The surface we are looking at lies on TsaE, a bacterial protein of tRNA threonylcarbamoyladenosine biosynthesis. Our binder, a nanobody, covers a proline-rich loop and parts of the neighbouring helices. All structures and outcomes here are computed rather than measured, and each effect comes from comparing predicted interfaces.

Here is the target: MLTATEDVLDDLPAFDARARAFARTLRRGDVVALAGPLGAGKTTFVRAVVAALHGSDATVSSPTFVFRQRYDPPPGADAPPVEHVDLYRIEDPAAELPDLALDEAFAPDRIALVEWPERAPGWLPPDRIEVTIAGAGDDPRTVRISAPPRRRP

And here is the starting nanobody: EVQVVESGGGLVQPGGSLRLSCAASGFPSGSYVDAMGWYRQAPGNQHERVAIIFILDRTIYPDSVKGRFTISRDNAKNTGYLQMNSLKSEDTAVYYCAAVISSDPDYSYWGQGTQVTVSS

The two are predicted to dock like this:
Amino acid sequence: MLTATEDVLDDLPAFDARARAFARTLRRGDVVALAGPLGAGKTTFVRAVVAALHGSDATVSSPTFVFRQRYDPPPGADAPPVEHVDLYRIEDPAAELPDLALDEAFAPDRIALVEWPERAPGWLPPDRIEVTIAGAGDDPRTVRISAPPRRRP
Amino acid sequence: EVQVVESGGGLVQPGGSLRLSCAASGFPSGSYVDAMGWYRQAPGNQHERVAIIFILDRTIYPDSVKGRFTISRDNAKNTGYLQMNSLKSEDTAVYYCAAVISSDPDYSYWGQGTQVTVSS
């Protein structure tokens, strides 16, 4: 029961706009698996999502060396915290992932954005949203989004 | 053909208990269930994550069920369970199981759902 979209995005403004549109579909508890090669734009995508959700110029950088970073919404805003997880440097998931407290990162009151999800097979929820970014350099980006359908009566 | 089938739903009074089962089958020999989750949806609402069990039996629960619901699994039977205690009317929903199989980690297999009704 998956829905999927694929968009070809010719430049950075189009890519940013697509990421912001995706952010508006997110809800508390969503876990997003962001796949793509190094340099595809995964952290740029996260930055756009956080900016759309929080409405701020919060500084977002990949937590490649610290694995996990939380971004809080402005005080008083009715927006979820965002957990930004980067698994690029995970080499032995069974030994390393328990220490990241991913169960806390996937808590129902927040949104999790996970870069390099393929480093943690079996550690992400079955209802995760999958985003795959392809492209490099000055080339267009292809963004594919696949998610379980939101059920409606 | 991979199948995920829920069972154990029914009608129960507030404060009662139910145990749901989720049987996964039809995957290749040597494959196993990587992750399994329980989800619920009441009419007019979006689905809610109820319990996840991951590799190494790590689990997560939302606050709404924490302390009342327990997810577990029996790997020999490729079956997961949701023990639901201290049930409340708010727990009334269709409950769905989903599983990730090691041979096909890019897909989640979903059951058709089982109704749980908590009513005096």

Numbering runs sequentially along each chain, without an antibody scheme. The target loop extends from P121 to R128, and all three of the binder's CDRs touch it. So does the framework, with Y39, R49 and W110 gathered around target D127. We make each candidate from the best design so far, which I will call the template.

We begin in CDR2. The binder bearing I52N is predicted to engage the target less tightly than the template does. Isoleucine rests against the rings of target P125 and P126, whereas the asparagine variant cannot be placed reliably. A polar amide is probably a poor partner for those nonpolar rings, and we keep I52.

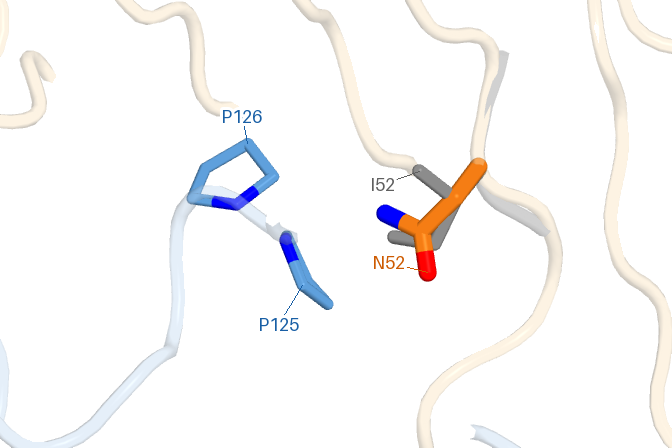
I52N beside target P125 and P126, with the old side chain in gray, the new one in orange and target residues in blue. Throughout, dashed lines are the polar contacts of just the one model drawn; some don't hold up in repeat predictions, and the text doesn't count them.

Next comes S108K in CDR3, which presumably makes the binder inferior to the template in predicted binding. Serine sits against target P126 and hydrogen bonds to its backbone. We have no dependable structure with lysine, but such a long side chain would seem ill suited to that short-range bond.

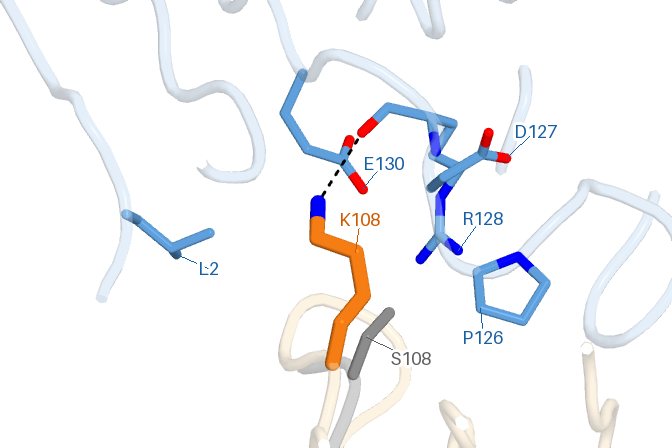
S108K with target P126, D127, R128 and E130.

Turning to CDR1, our model estimates that D34N diminishes binding. The aspartate lies against target G122, and with asparagine the binder's placement becomes uncertain. This mutation removes the charge while preserving size and polarity, so neutralising the position is apparently no help in itself.

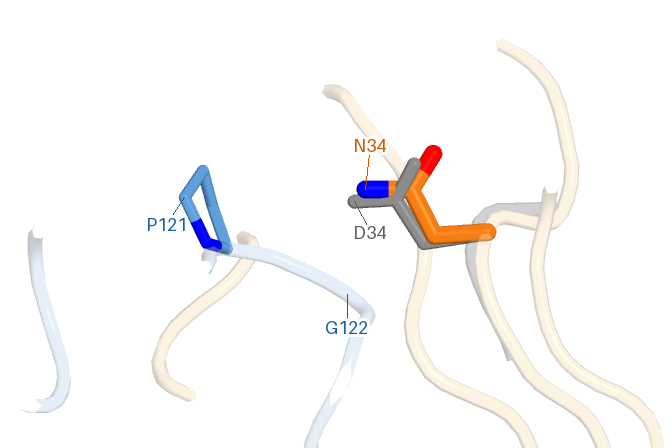
D34N next to target P121 and G122.

In the P105L variant, predicted recognition of the target is poorer. This CDR3 proline hydrogen bonds through its backbone to target R128. Leucine could offer the same carbonyl, yet no convincing complex emerges. Perhaps the proline ring holds the loop in the shape that presents it.

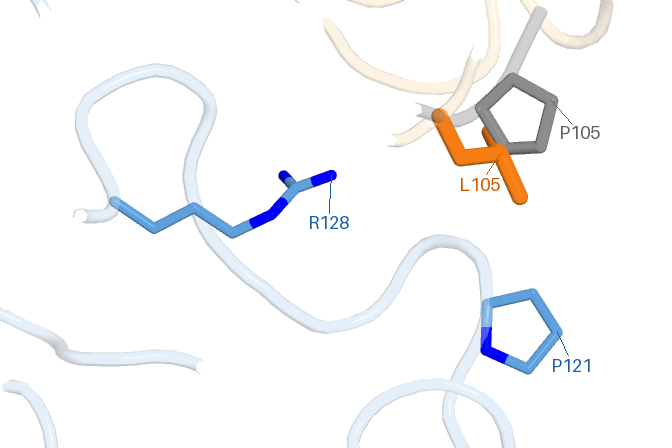
P105L with target P121 and R128.

Under D34E, L56F and V100L together, binding is computed to be worse. In the template, these binder positions touch target G122, the A94 and W123 patch, and P126, respectively. Every side chain grows, so crowding is plausible, but without a trustworthy structure or separate tests we cannot blame any one of them.

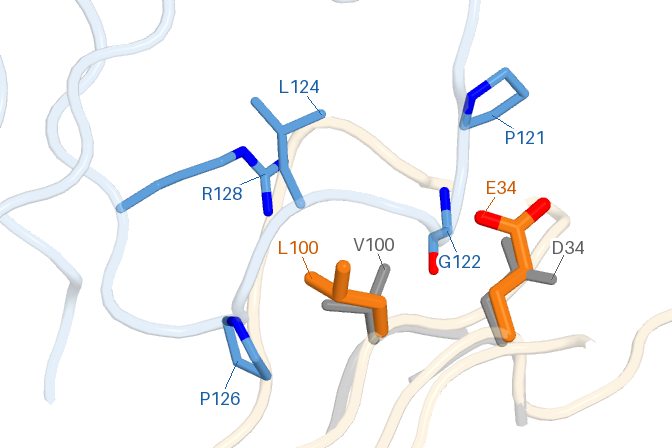
V100L and D34E with target P121, G122, L124 and P126.

Back in CDR3, the binder bearing S108M is expected to hold the target less tightly than the template does. Its position on the target is unresolved, but methionine lacks the hydroxyl that serine offers to the backbone of target P126. Since both a charged and a neutral replacement fall behind, added length or the missing hydroxyl is a likelier cause than charge.

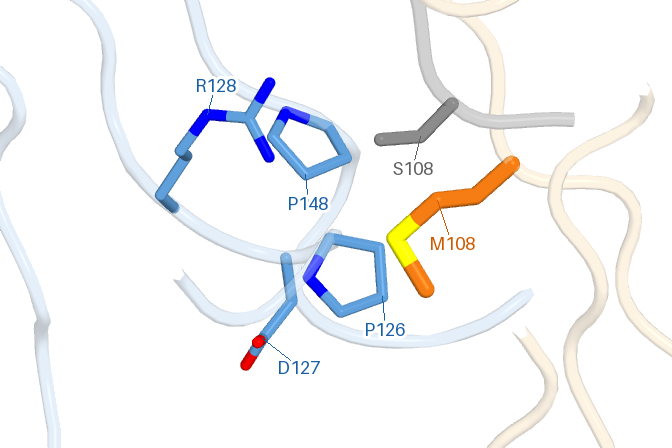
S108M among target P126, D127, R128 and P148.

Now we combine F54W, I60R and Y107G, and in modelled binding this candidate is inferior to the template. Binder F54 nestles among target F106, W123, L124 and P125, binder I60 leans on target D103 and F106, and binder Y107 only grazes target L2. Bulk, charge and loop flexibility all change at once, and no clear arrangement emerges to tell us which matters. The starting design remains our template.

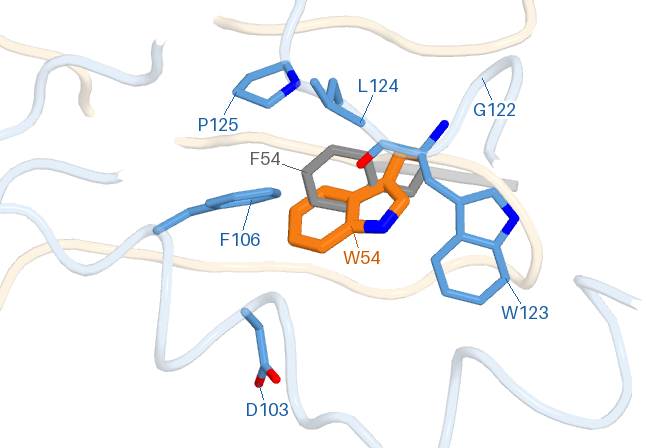
F54W with target F106, W123, L124 and P125.

For D34L, our model estimates a large boost in binding. Where aspartate touches only target G122, leucine also reaches P121, and the neighbouring binder residue A35 now settles against G122. A proline ring beside a glycine offers no charge to complement an aspartate, but it does offer surface for a hydrocarbon to cover. Recall that asparagine does not help here, which suggests that the gain comes from nonpolar packing. This candidate becomes the template.

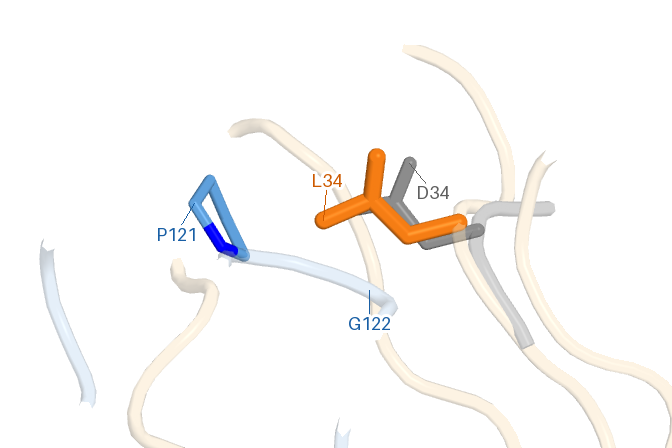
D34L next to target P121 and G122.

In the G37K variant, computed recognition of the target is far poorer. Binder G37 just brushes target P126, and the lysine variant finds no well-defined way to sit. The likely explanation is that glycine leaves room for the target loop, and a long, charged side chain intrudes on it.

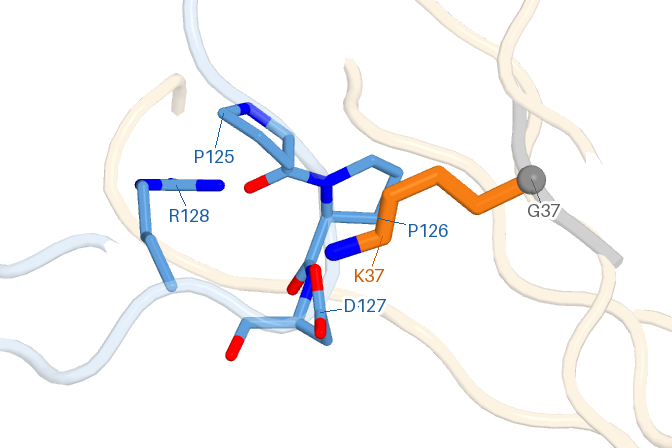
G37K laid onto the earlier design's pose, with target P125, P126, D127 and R128.

Under R58K in CDR2, predicted binding is worse. In the template, arginine forms a salt bridge with target D103 and lies against target W123. Lysine keeps the salt bridge and packs against D103, but gives up W123, while binder P105 loses its contact with target P121. Charge alone seems insufficient, perhaps because arginine's flat guanidinium group suits a tryptophan neighbour. We keep R58.

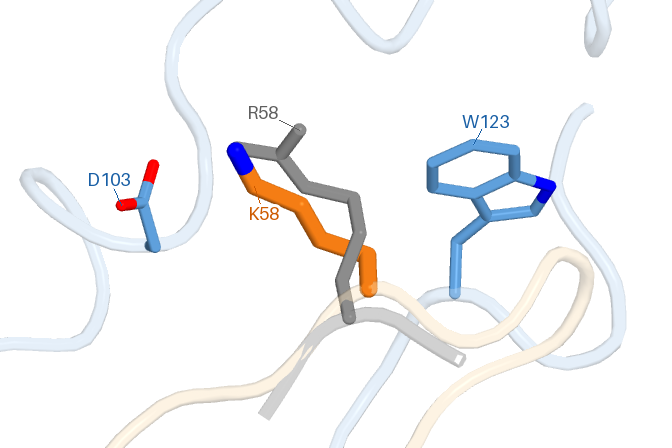
R58K with target D103 and W123.

The binder bearing L34Y, F54W and P105Y is predicted to engage the target far less tightly than the template does. The original residues line the target loop, with binder L34 on P121 and G122, binder F54 on W123 through P125, and binder P105 at P121 and R128. Larger aromatic rings may overfill this close fit, although the complex is too uncertain to show where.

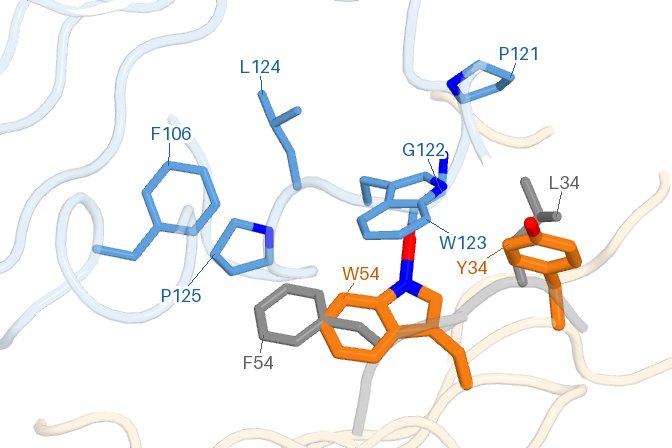
F54W and L34Y with target F106 and P121 through P125.

What about F54W alone? Going by the prediction, it makes the binder far inferior to the template. Phenylalanine fits against target W123, L124 and P125, and with tryptophan we get no credible placement. I infer that the larger ring does not fit this site. That could be enough to account for both earlier combinations containing it, though it does not clear their other mutations.

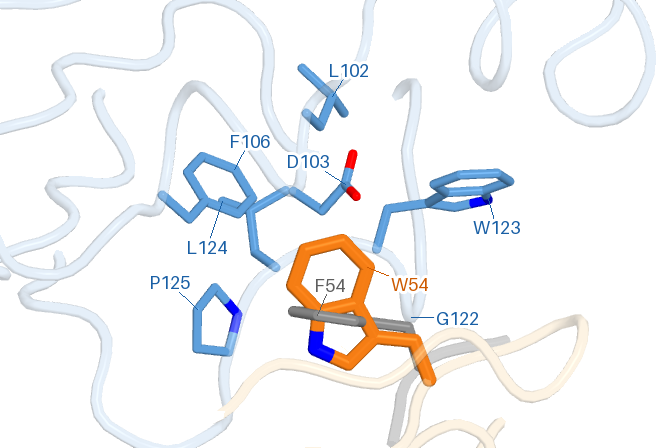
F54W with target L102, D103, F106 and G122 through P125.

Moving to CDR3, our model estimates that D106G boosts binding. Binder D106 puts a negative charge close to target E130, which is also negative. Glycine makes only glancing contact with target R128 and E130, so the benefit probably comes from relieving repulsion. We carry D106G forward alongside D34L.

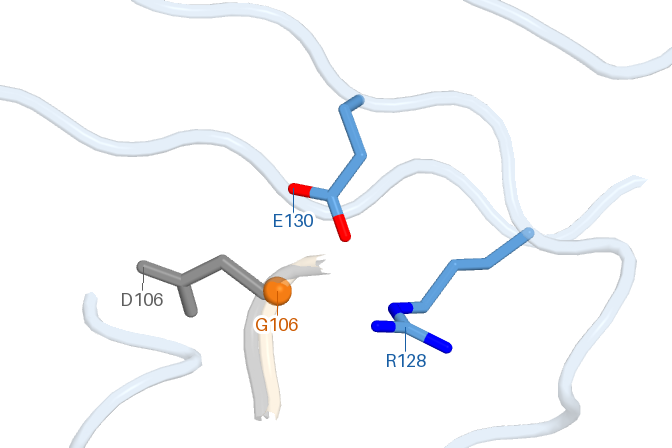
D106G near target R128 and E130.

In the variant with L34V, F54Y and G106D, modelled recognition is far poorer, and there is no reliable complex to inspect. Valine has less reach than leucine toward target P121, tyrosine adds a hydroxyl to the ring that meets target W123 through P125, and aspartate restores the charge that sat near target E130. Any of these could contribute, and the template stays as it is.

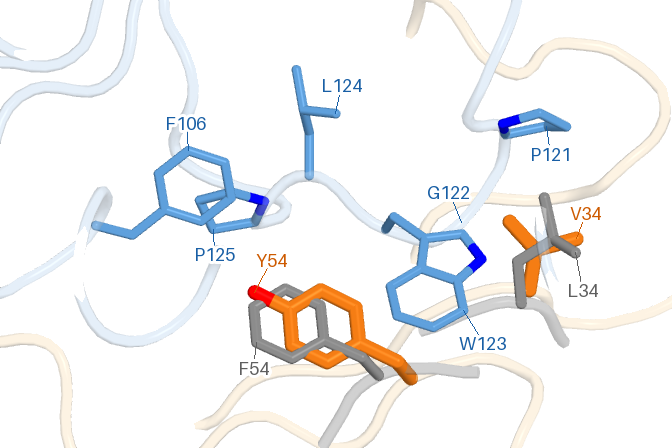
F54Y and L34V with target F106 and P121 through P125.

Under A35T, L56H and G106S, binding is predicted to be better. Binder A35 scarcely reaches target G122 in this template, whereas threonine hydrogen bonds to its backbone and touches target P126. Binder Y39 gains contact with P126 too. Histidine keeps leucine's contacts with target A94 and W123, and serine, like glycine, only skims target R128 and E130. The visible gains centre on the threonine, but no candidate isolates it, so the credit belongs to the set. All three enter the template.

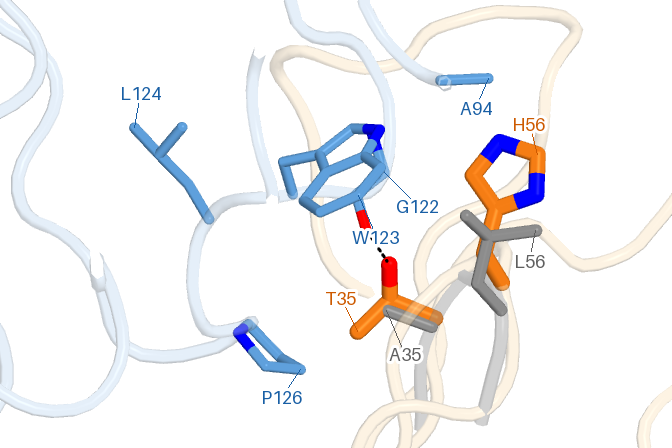
L56H and A35T with target A94, G122, W123 and P126.

The binder bearing L34D, A98L and Y107K is expected to grip the target far less tightly than the template does. Some contacts are added: binder L98 reaches target D127 as well as P126, binder K107 meets target L2, and binder S108 meets target P148. However, binder positions 34 and 105 both lose target P121, and binder Y39 loses target P126 and its bond to the D127 backbone. Undoing the leucine at 34 is a plausible cause, though extra bulk at 98 might also disturb Y39.

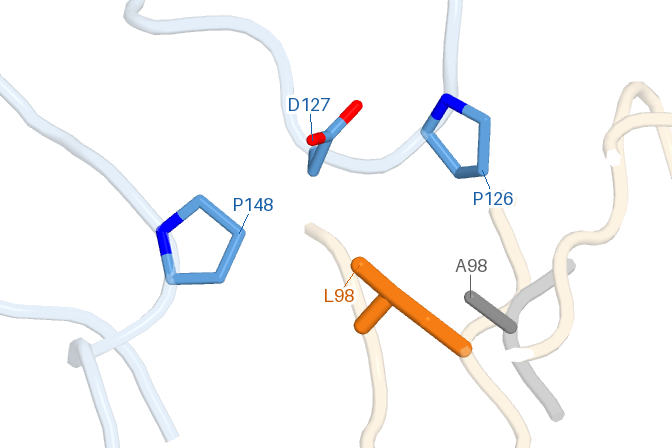
A98L with target P126, D127 and P148.

In terms of predicted binding, Y107V leaves the binder on par with the template. Tyrosine and valine both make only marginal contact with target R128, so this CDR3 side chain appears to contribute little. We retain the tyrosine.

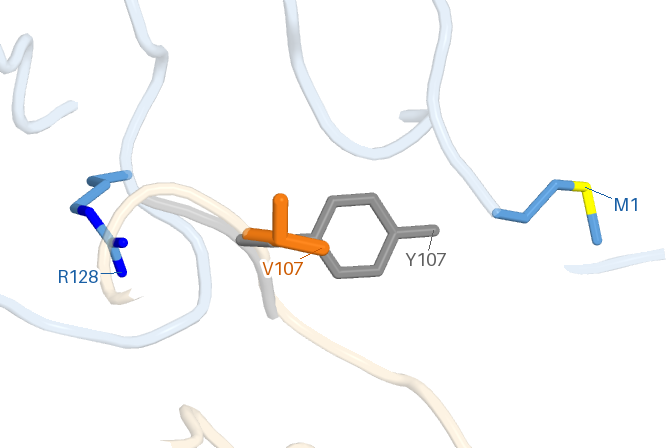
Y107V with target M1 and R128.

The best design in this series therefore carries D34L, A35T, L56H and D106S relative to the start. It is predicted to bind far better than the starting nanobody, and its interface is modelled with confidence.

Here is its sequence: EVQVVESGGGLVQPGGSLRLSCAASGFPSGSYVLTMGWYRQAPGNQHERVAIIFIHDRTIYPDSVKGRFTISRDNAKNTGYLQMNSLKSEDTAVYYCAAVISSDPSYSYWGQGTQVTVSS

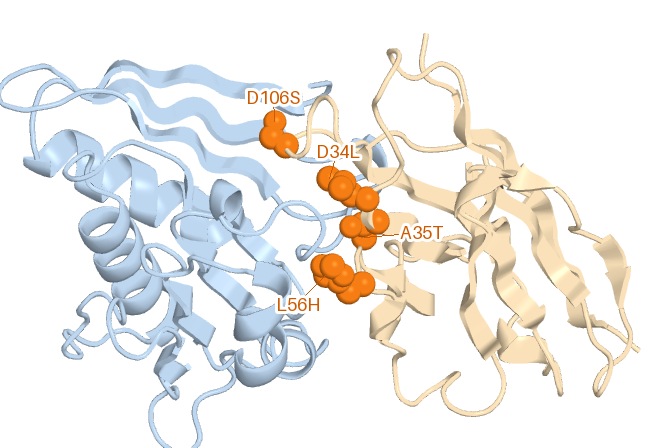
The whole final complex, with the target in pale blue, the binder in pale orange and the side chains that differ from the start as orange spheres.

So what does this target want? The predictions favor close, mostly nonpolar packing along its proline-rich loop: leucine at binder position 34 over target P121 and G122, isoleucine at 52 against target P126, and phenylalanine at 54 against target W123 through P125. They favor proline at binder position 105 and a small serine at 108, which bonds to the target backbone. Threonine at 35 makes a similar bond, although its support comes only in company with H56 and S106. Binder position 106 does best uncharged near target E130, and arginine is preferred to lysine at 58, even though that residue is not among the final design's clear contacts. The binder's framework residues Y39, R49 and W110 surround target D127, but we have not varied them.

What the predictions disfavor is a small polar residue at binder position 34 or 52, tryptophan at 54, lysine in place of the glycine at 37, and a long side chain at 108. They point to a binder whose side chains cover the target's prolines, bond to its exposed backbone and leave the loop room to sit.